# Designing a minibinder against a YugN-like protein

An exposed strand edge poses a particular chemical problem. Its backbone offers hydrogen bonds, but a partner must line up precisely to claim them, while also accommodating the oily and charged side chains nearby. The site on this YugN-like family protein from Bacillaceae is such an edge, bordered by loops and helices.

Target sequence, possibly one domain of the protein: MQFEESRLNGKVLPFSMLEHIMHQHGIIRAGQWDYERITYDYKFEDMTNGDVYYLRIPCRVVEGEVERAHAKIEVLNPYLGKHYYPHGVEYNEEFPKNIVKHCKKLIDQIAAEIH

Starting binder, 94 residues: GGPRDEWNLYFEMDSEEELDKIADKVRELVRDPDAKEELKEFILKHAGPPFSYTKEELEELVEAQGNYIMNVHPPELTEDGKWGMKINLILKDN

Predicted structure:
């Protein structure tokens, strides 16, 4: 599921500020990134059945290099997926309503803290 | 009170390792609908500001055990040299 035309899309900020804001909201960098891309993950653990969901916030480096405090990072539209062990994350399905509601709240809160 | 479809718990410990054990214990208790009293007592004993709940609010929290989606925030070093961690509980469905 993609959150198209989110308030996050197109926001640009220093890497150090982005990292701080994401961490304050329980969001961490995903384990795979390069000089041009960062993806942030918010993990949902369904305690009823063990299902795992990720709100993923893709970003791209528009100036500088990843991990440099002053690198300029552009935030892109978030997306939500469900993790299927061992196959990976699937994005084209229906999601629990309260997960989608929480994602929208997170997106709006983070967007309000930028600028 | 906290939100009826969402609860926040905050824990402060001397190390990240202790917070990892707290998170694992909360996972164990939240998924077990027979552990309502144990979860309530665990929260009263270990959780603290900025999220404080009355015993009545904790009764509401534990009544929905087995129906939560959980997010564990990464531990952060506080200004006092302790480690802090927020756990968010989201009611799965009405």
């Amino acid at each position: 599921m993609q959150f198209e035309e989110s308030r996050l899309n197109g926001k640009v900020l220093p890497f150090s500020m982005l990292e701080h804001i994401m961490h304050q909201h329980g969001i961490i960098r995903a384990g795979q990134w390069d000089y041009e891309r960062i993806t942030y993950d918010y993990k949902f653990e369904d305690m009823t059945n063990g299902d795992v969901y990720y709100l993923r916030i893709p970003c791209r480096v528009v100036e500088g290099e990843v991990e440099r405090a002053h690198a300029k990072i552009e935030v892109l539209n978030p997306y939500l997926g469900k993790h299927y062990y061992p196959h990976g994350v699937e994005y084209n399905e229906e999601f629990p309503k309260n997960i989608v509601k929480h994602c929208k709240k997170l997106i709006d809160q983070i967007a309000a803290e930028i600028h | 009170g906290g939100p009826r479809d969402e609860w926040n718990l905050y824990f402060e410990m001397d190390s990240e390792e202790e917070l990892d054990k707290i998170a694992d214990k909360v996972r164990e208790l939240v998924r077990d609908p027979d552990a309502k009293e144990e979860l309530k007592e665990f929260i009263l004993k270990h959780a603290g500001p900025p999220f404080s709940y009355t015993k009545e609010e904790l009764e509401e929290l534990v009544e929905a055990q087995g129906n939560y989606i959980m997010n564990v925030h990464p531990p952060e070093l506080t200004e006092d040299g302790k480690w802090g961690m927020k756990i968010n509980l989201i009611l799965k469905d009405n």

The complexes are computed rather than measured, and every effect on binding is judged from how their predicted interfaces rate. Substitutions are always in the binder. Each design is made from, and compared with, the best so far, called the working design.

## The pairing strand and its neighbours

What happens on changing isoleucine 69 to asparagine, histidine 73 to asparagine and lysine 92 to histidine?

Prediction: The design ranks lower. On the binder's second strand, Asn69 gains a backbone hydrogen bond to target Asp46 but puts a polar amide against the target's oily Phe44 and Ile99. Asn73 loses the contact with target His25 and the bond to Gly26. In a loop, His92 hydrogen-bonds to Asp46 but lacks lysine's salt bridge and its bond to target Thr48. Any of these could contribute.

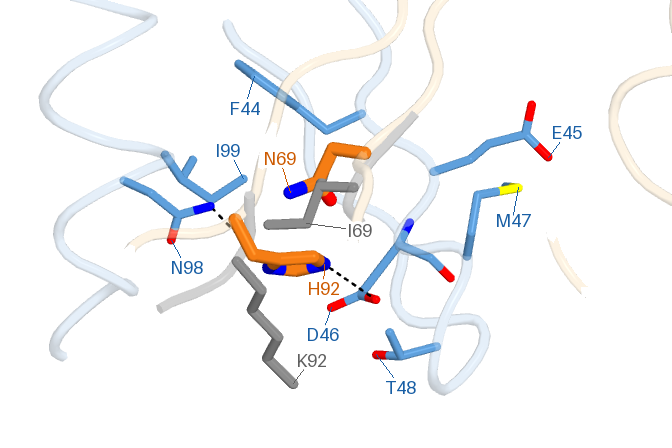
Isoleucine 69 to asparagine and lysine 92 to histidine near target Phe44, Asp46, Thr48 and Ile99, with old side chains gray, new ones orange and target residues blue. Dashes in these pictures mark polar contacts in a single prediction; a bond that most other predictions lack is treated as absent in the text.

How does the binder respond to methionine 70 to lysine, asparagine 71 to serine and isoleucine 90 to leucine?

Prediction: It ranks far worse, and no reliable complex emerges. Originally, Met70 pairs its backbone with target Glu45 and rests against Met47, Asn71 bonds to target Tyr42 and Lys43, and Ile90 touches target Phe44 and His102. A charge beside the oily Met47 is a plausible cost, though untested alone.

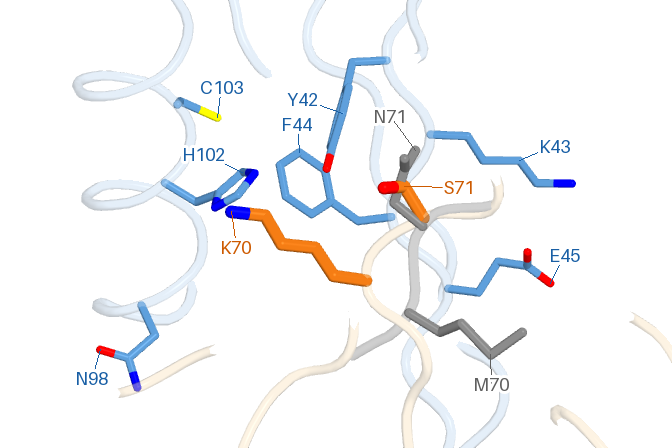
Methionine 70 to lysine and asparagine 71 to serine, laid onto the earlier pose near target Tyr42, Lys43, Phe44 and Glu45.

What follows from methionine 70 to tyrosine with proline 74 to leucine?

Prediction: Binding is predicted to be much weaker, with the binder's placement uncertain. Tyrosine may fit target Met47 less well than flexible methionine. Leucine also removes the backbone restraint of Pro74, a loop residue lying against target Gly26 and Ile28.

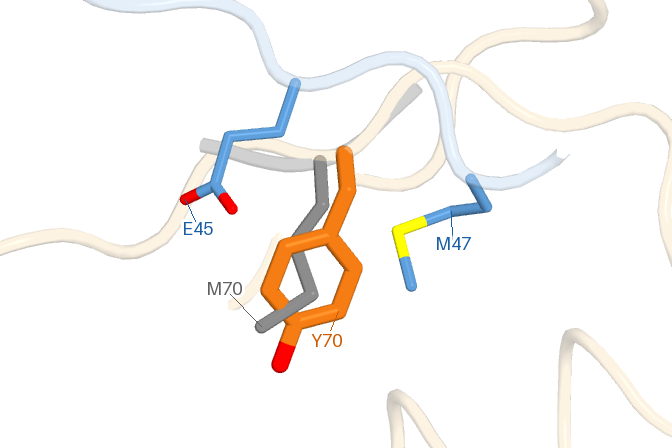
Methionine 70 to tyrosine beside target Glu45 and Met47.

## The helix facing Glu45 and Met47, and outlying contacts

What is the effect of aspartate 5 to alanine, arginine 27 to glutamate and leucine 91 to tyrosine?

Prediction: The design ranks far lower and has no dependable pose. Asp5 and the helix residue Arg27 originally form salt bridges with target Lys101 and Glu45, respectively. Neither replacement can do so, and Glu27 might repel Glu45. Leu91 bonds to target Asn98 through its backbone, so tyrosine's role is unclear.

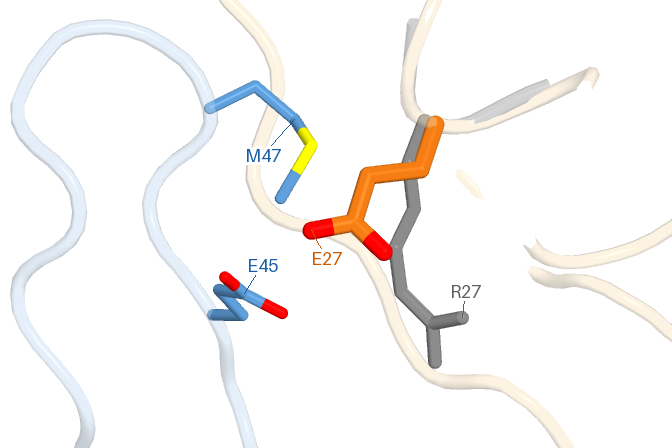
Arginine 27 to glutamate beside target Glu45 and Met47.

What about arginine 27 to tyrosine, histidine 73 to phenylalanine and leucine 91 to glutamine?

Prediction: This combination ranks much worse, without a trustworthy pose. Tyrosine cannot form a salt bridge with target Glu45, and phenylalanine lacks the ring nitrogens that let His73 hydrogen-bond near target Gly26. Their effects cannot be separated from that of Gln91.

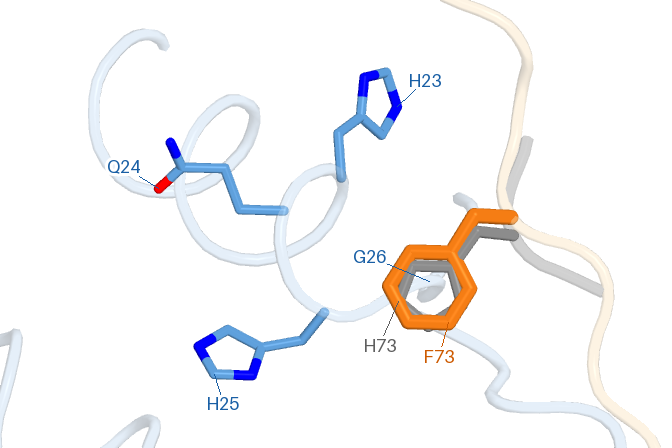
Histidine 73 to phenylalanine near target His23, Gln24, His25 and Gly26.

Where do glutamate 6 to threonine and arginine 27 to tryptophan leave the design?

Prediction: Its rank is about unchanged, and the starting binder remains the working design. The salt bridges from Glu6 to target Lys105 and from Arg27 to target Glu45 both disappear. However, Trp27 lies against Glu45 and Met47, and binder Arg31 and Tyr68 gain contacts with Met47. The broad ring and these additions may offset the lost charge pairs.

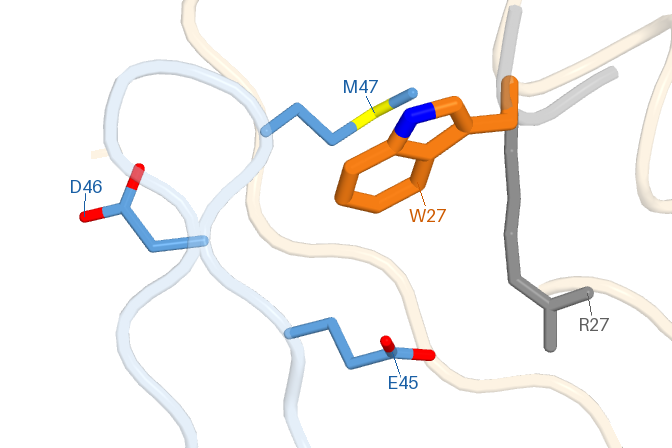
Arginine 27 to tryptophan beside target Glu45, Asp46 and Met47.

## The flanking loops and the His102 patch

What comes of glycine 66 to alanine together with isoleucine 90 to leucine?

Prediction: Predicted binding is stronger, and this becomes the working design. Gly66, in the loop before the pairing strand, only grazes target Thr48, whereas Ala66 packs against it and forms a backbone-to-backbone hydrogen bond. Leu90, on the fourth strand, keeps target His102 but loses Phe44. Bonds from Asp5 to target Lys101 and Asn71 to target Tyr42 also go. Longer strand pairing is a plausible reason for the gain, though neither substitution is isolated.

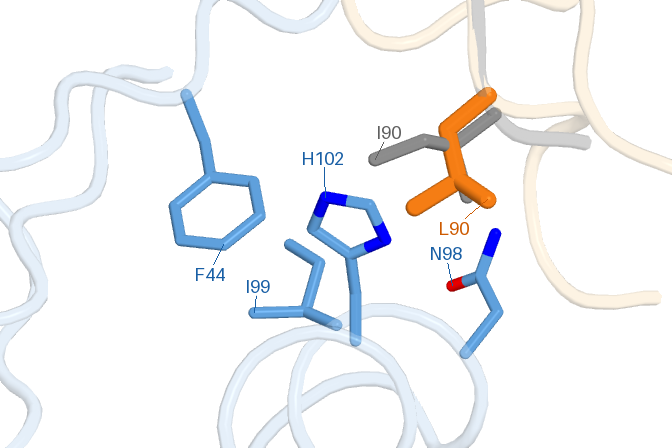
Isoleucine 90 to leucine near target Phe44, Asn98, Ile99 and His102.

How do tyrosine 68 to leucine, histidine 73 to glutamine and aspartate 93 to leucine fare?

Prediction: Together they rank lower. Position 68 keeps its backbone bond to target Met47, and position 93 still touches target Asn98. The visible losses lie around Gln73, which gives up target His25 and the bond to Gly26, while neighbouring Pro74 loses target His23 and Gly26. An amide may support this corner less well than histidine's ring.

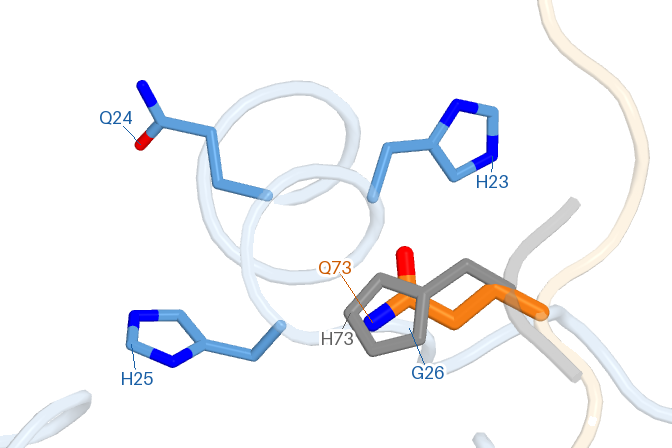
Histidine 73 to glutamine near target His23, Gln24, His25 and Gly26.

What results from proline 74 to phenylalanine and lysine 92 to serine?

Prediction: The design ranks far worse. Phe74 touches target Ile28 but loses His23 and Gly26. Short, neutral Ser92 scarcely reaches target Asp46, forfeiting lysine's salt bridge and the bond to Thr48. Both ends of the interface appear to loosen, despite new bonds from Asp5 to target Lys101 and Asn67 to Thr48.

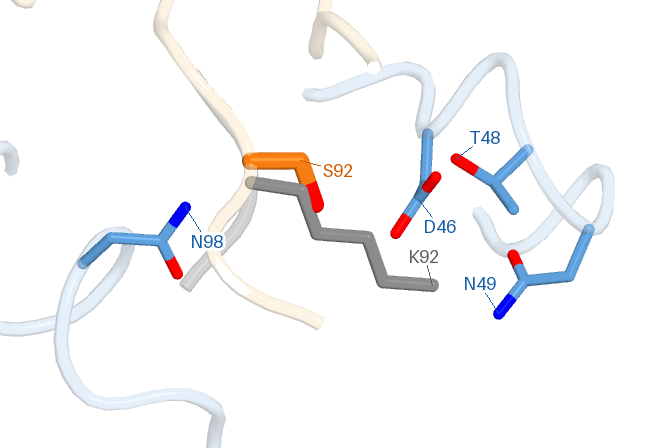
Lysine 92 to serine near target Asp46, Thr48, Asn49 and Asn98.

What does the fourth strand make of asparagine 88 to aspartate and leucine 90 to tyrosine?

Prediction: Much weaker binding is predicted. Tyr90 still lies against target His102 and adds hydrogen bonds to it and Tyr42, but position 88 loses its faint contact with both. Binder His73 also loses target His25 and its bond to Gly26. The larger ring may disturb the fit; extra hydrogen bonds do not guarantee improvement.

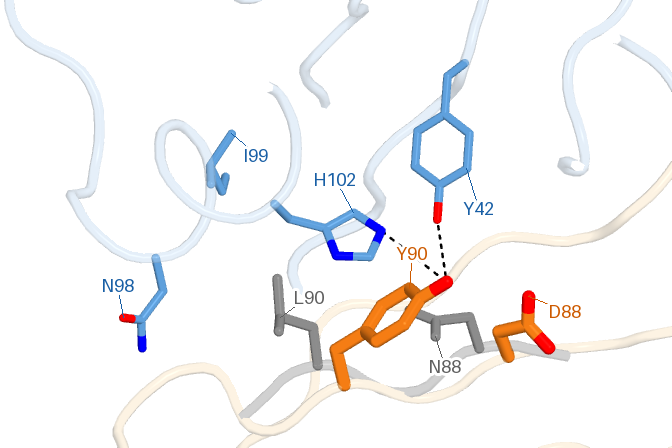
Leucine 90 to tyrosine and asparagine 88 to aspartate near target Tyr42, Asn98, Ile99 and His102.

## The two faces of the target strand

How do arginine 27 to leucine, isoleucine 69 to valine and leucine 91 to valine compare?

Prediction: The design ranks lower. Val69 retains isoleucine's contacts, and Val91 keeps the backbone bond to target Asn98. Leu27 touches target Met47 but, unlike arginine or tryptophan, does not engage Glu45. Lys92 also loses its packing against target Asp46 and its bond to Thr48. These losses may outweigh gains elsewhere.

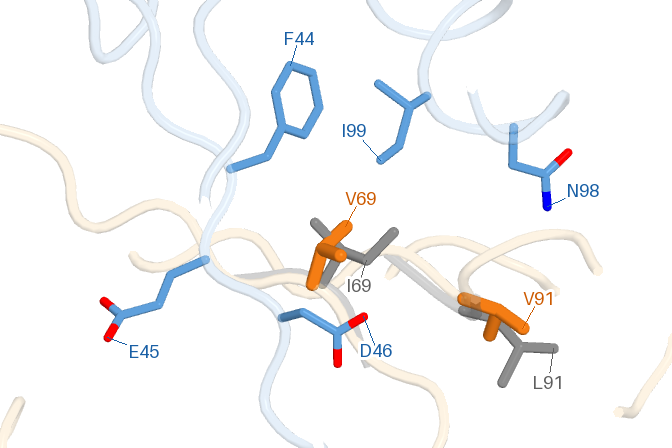
Isoleucine 69 to valine and leucine 91 to valine near target Phe44, Asp46, Asn98 and Ile99.

What happens with arginine 27 to lysine, methionine 70 to leucine and leucine 90 to alanine?

Prediction: The rank falls far lower, and the pose is unresolved. Lysine keeps arginine's charge and leucine keeps methionine's oiliness, but both change the shape offered to target Glu45 and Met47. Alanine offers little to cover target His102. Small mismatches on both faces may add up.

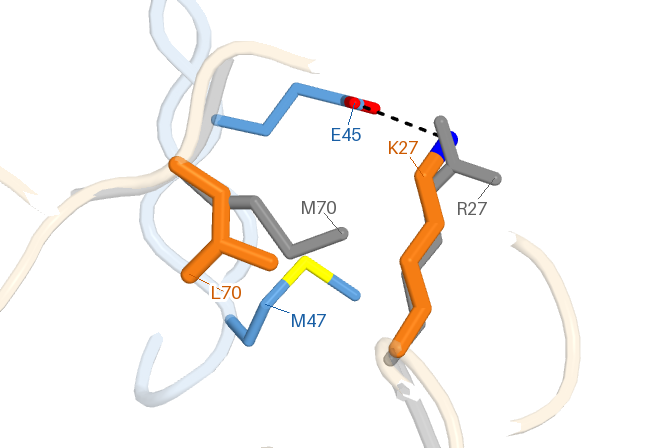
Methionine 70 to leucine and arginine 27 to lysine beside target Glu45 and Met47.

What is the outcome of arginine 31 to lysine and leucine 90 to arginine?

Prediction: Predicted binding is weaker. Lys31, on the helix, preserves the contact with target Met47. Arg90 still touches target His102 but brings positive charge close to Lys105, whose salt bridge with binder Glu6 disappears. Repulsion is a likely contributor.

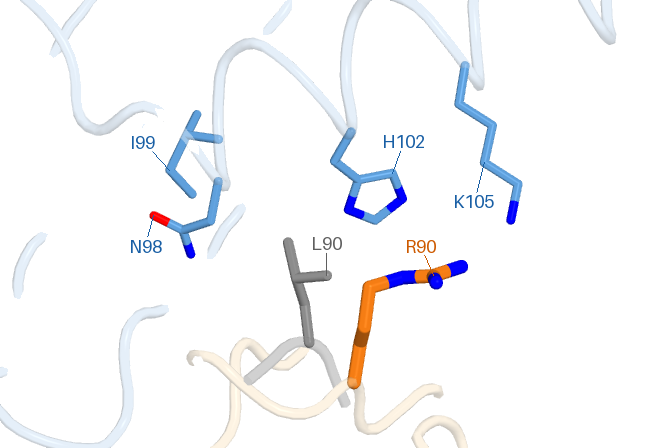
Leucine 90 to arginine near target Asn98, Ile99, His102 and Lys105.

And arginine 27 to leucine, leucine 90 to histidine and aspartate 93 to isoleucine?

Prediction: This design ranks much lower, with no credible placement. Leu27 cannot pair with target Glu45 by charge, His90 makes the contact with target His102 more polar, and Ile93 puts an oily group beside target Asn98. An earlier Leu27 design holds its pose, so that substitution alone probably does not explain the result.

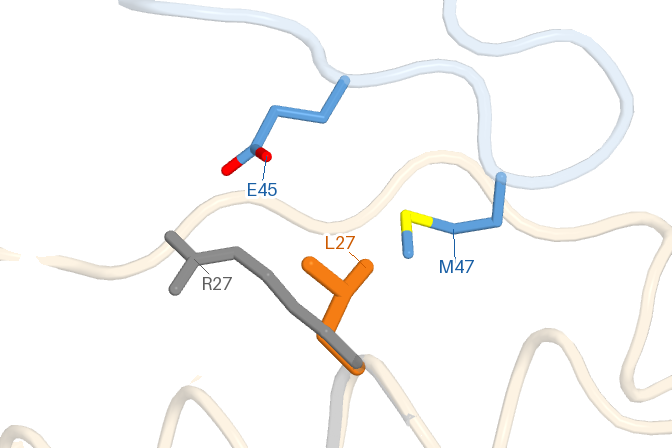
Arginine 27 to leucine, laid onto the earlier pose beside target Glu45 and Met47.

## Along the strand edge

What follows from glycine 2 to proline, tyrosine 10 to glutamate and asparagine 71 to serine?

Prediction: The design ranks higher and takes over as the working design. Positions 2 and 10 make no lasting target contact before or after. Ser71, like asparagine, touches target Tyr42 and bonds to the Lys43 backbone. His73 trades its His25 contact and Gly26 bond for packing and a hydrogen bond with Tyr42, while Leu90 gains target Phe44. Smaller serine may allow this adjustment, but the distant substitutions could matter too.

Ser71 and Leu90 both occur in the earlier Lys70 design, which casts suspicion on that lysine, although the backgrounds differ.

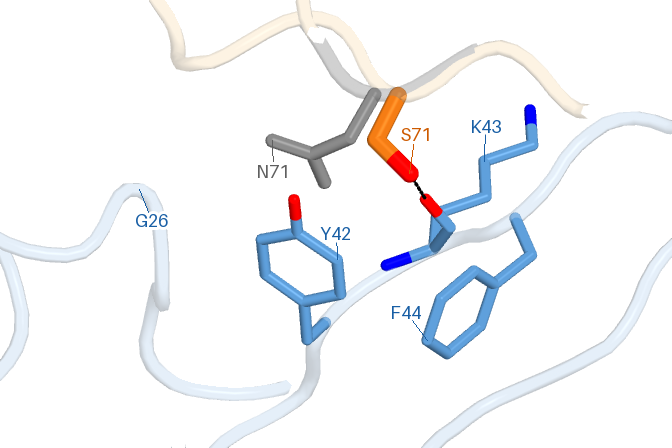
Asparagine 71 to serine near target Gly26, Tyr42, Lys43 and Phe44.

How does the pairing strand take tyrosine 68 to glycine and methionine 70 to leucine?

Prediction: The design ranks worse. Both positions keep their backbone bonds, and Leu70 still touches target Met47. However, Ala66 loses its bond to target Thr48, and Lys92 no longer packs against target Asp46. Glycine's flexibility or leucine's branching may fray this end of the pairing.

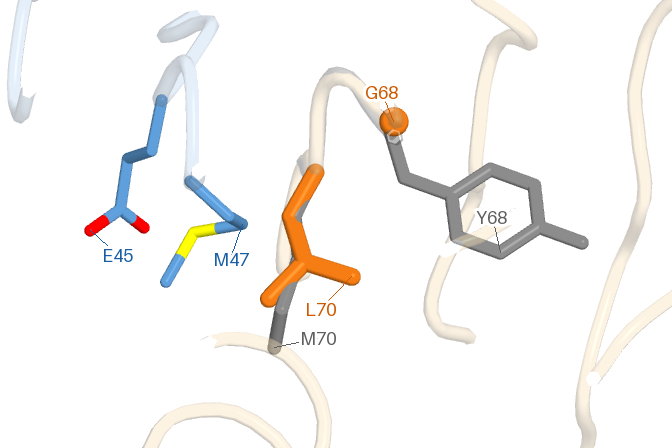
Methionine 70 to leucine and tyrosine 68 to glycine beside target Glu45 and Met47.

What do glutamate 6 to serine, methionine 70 to leucine and lysine 82 to arginine do?

Prediction: Binding is predicted to be weaker. Ser6 loses the salt bridge to target Lys105, and position 82 stays off the interface. Leu70 keeps methionine's contacts, yet the bond from Ala66 to target Thr48 again disappears, and Leu90 loses target Phe44. The repeated loss suggests that leucine at 70 subtly shifts the strand.

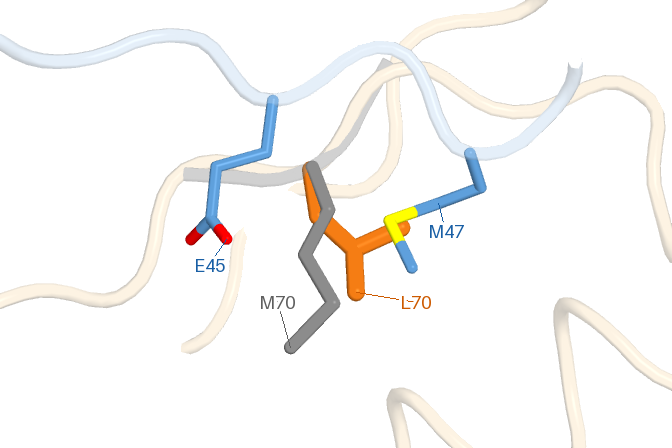
Methionine 70 to leucine beside target Glu45 and Met47.

## What this target wants from a binder

The best design ranks far higher than the start and has a confidently predicted interface. It carries glycine 2 to proline, tyrosine 10 to glutamate, glycine 66 to alanine, asparagine 71 to serine and isoleucine 90 to leucine.

Final sequence: GPPRDEWNLEFEMDSEEELDKIADKVRELVRDPDAKEELKEFILKHAGPPFSYTKEELEELVEAQANYIMSVHPPELTEDGKWGMKINLLLKDN

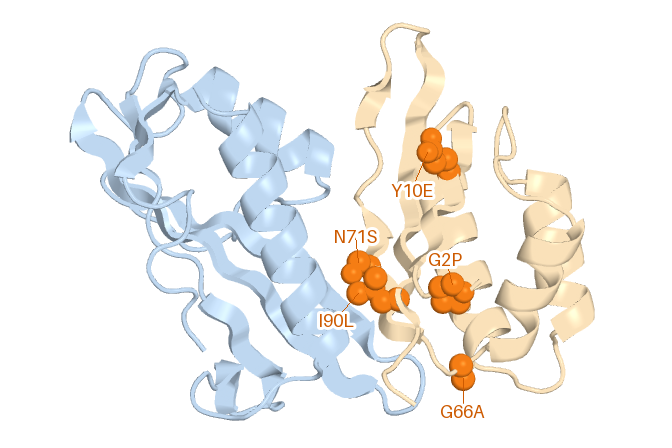
The whole final complex, with the target pale blue, the binder pale orange and side chains that differ from the start as orange spheres.

The predictions favor continuous strand pairing, with binder Ala66, Tyr68, Met70 and Ser71 bonding to the backbones of target Thr48, Met47, Glu45 and Lys43, respectively. On one face, unbranched Met70 joins Arg27, Val30 and Arg31 around target Met47. Position 27 appears to suit a large side chain that also reaches Glu45, as arginine and tryptophan do.

On the other face, they favor aliphatic Ile69 against target Phe44 and Ile99, and Leu90 against Phe44 and His102. At the margins, they favor a polar ring at His73 beside target Tyr42, compact Pro74 against Gly26 and Ile28, and long, positive Lys92 reaching Asp46 and Thr48. Glu6 complements target Lys105, though it appears replaceable in one combination.

Because substitutions come in groups, the cautions are inferences. The predictions disfavor replacing Met70, His73, Pro74 or Lys92, placing negative charge at 27, and using tiny, aromatic or positive side chains at 90.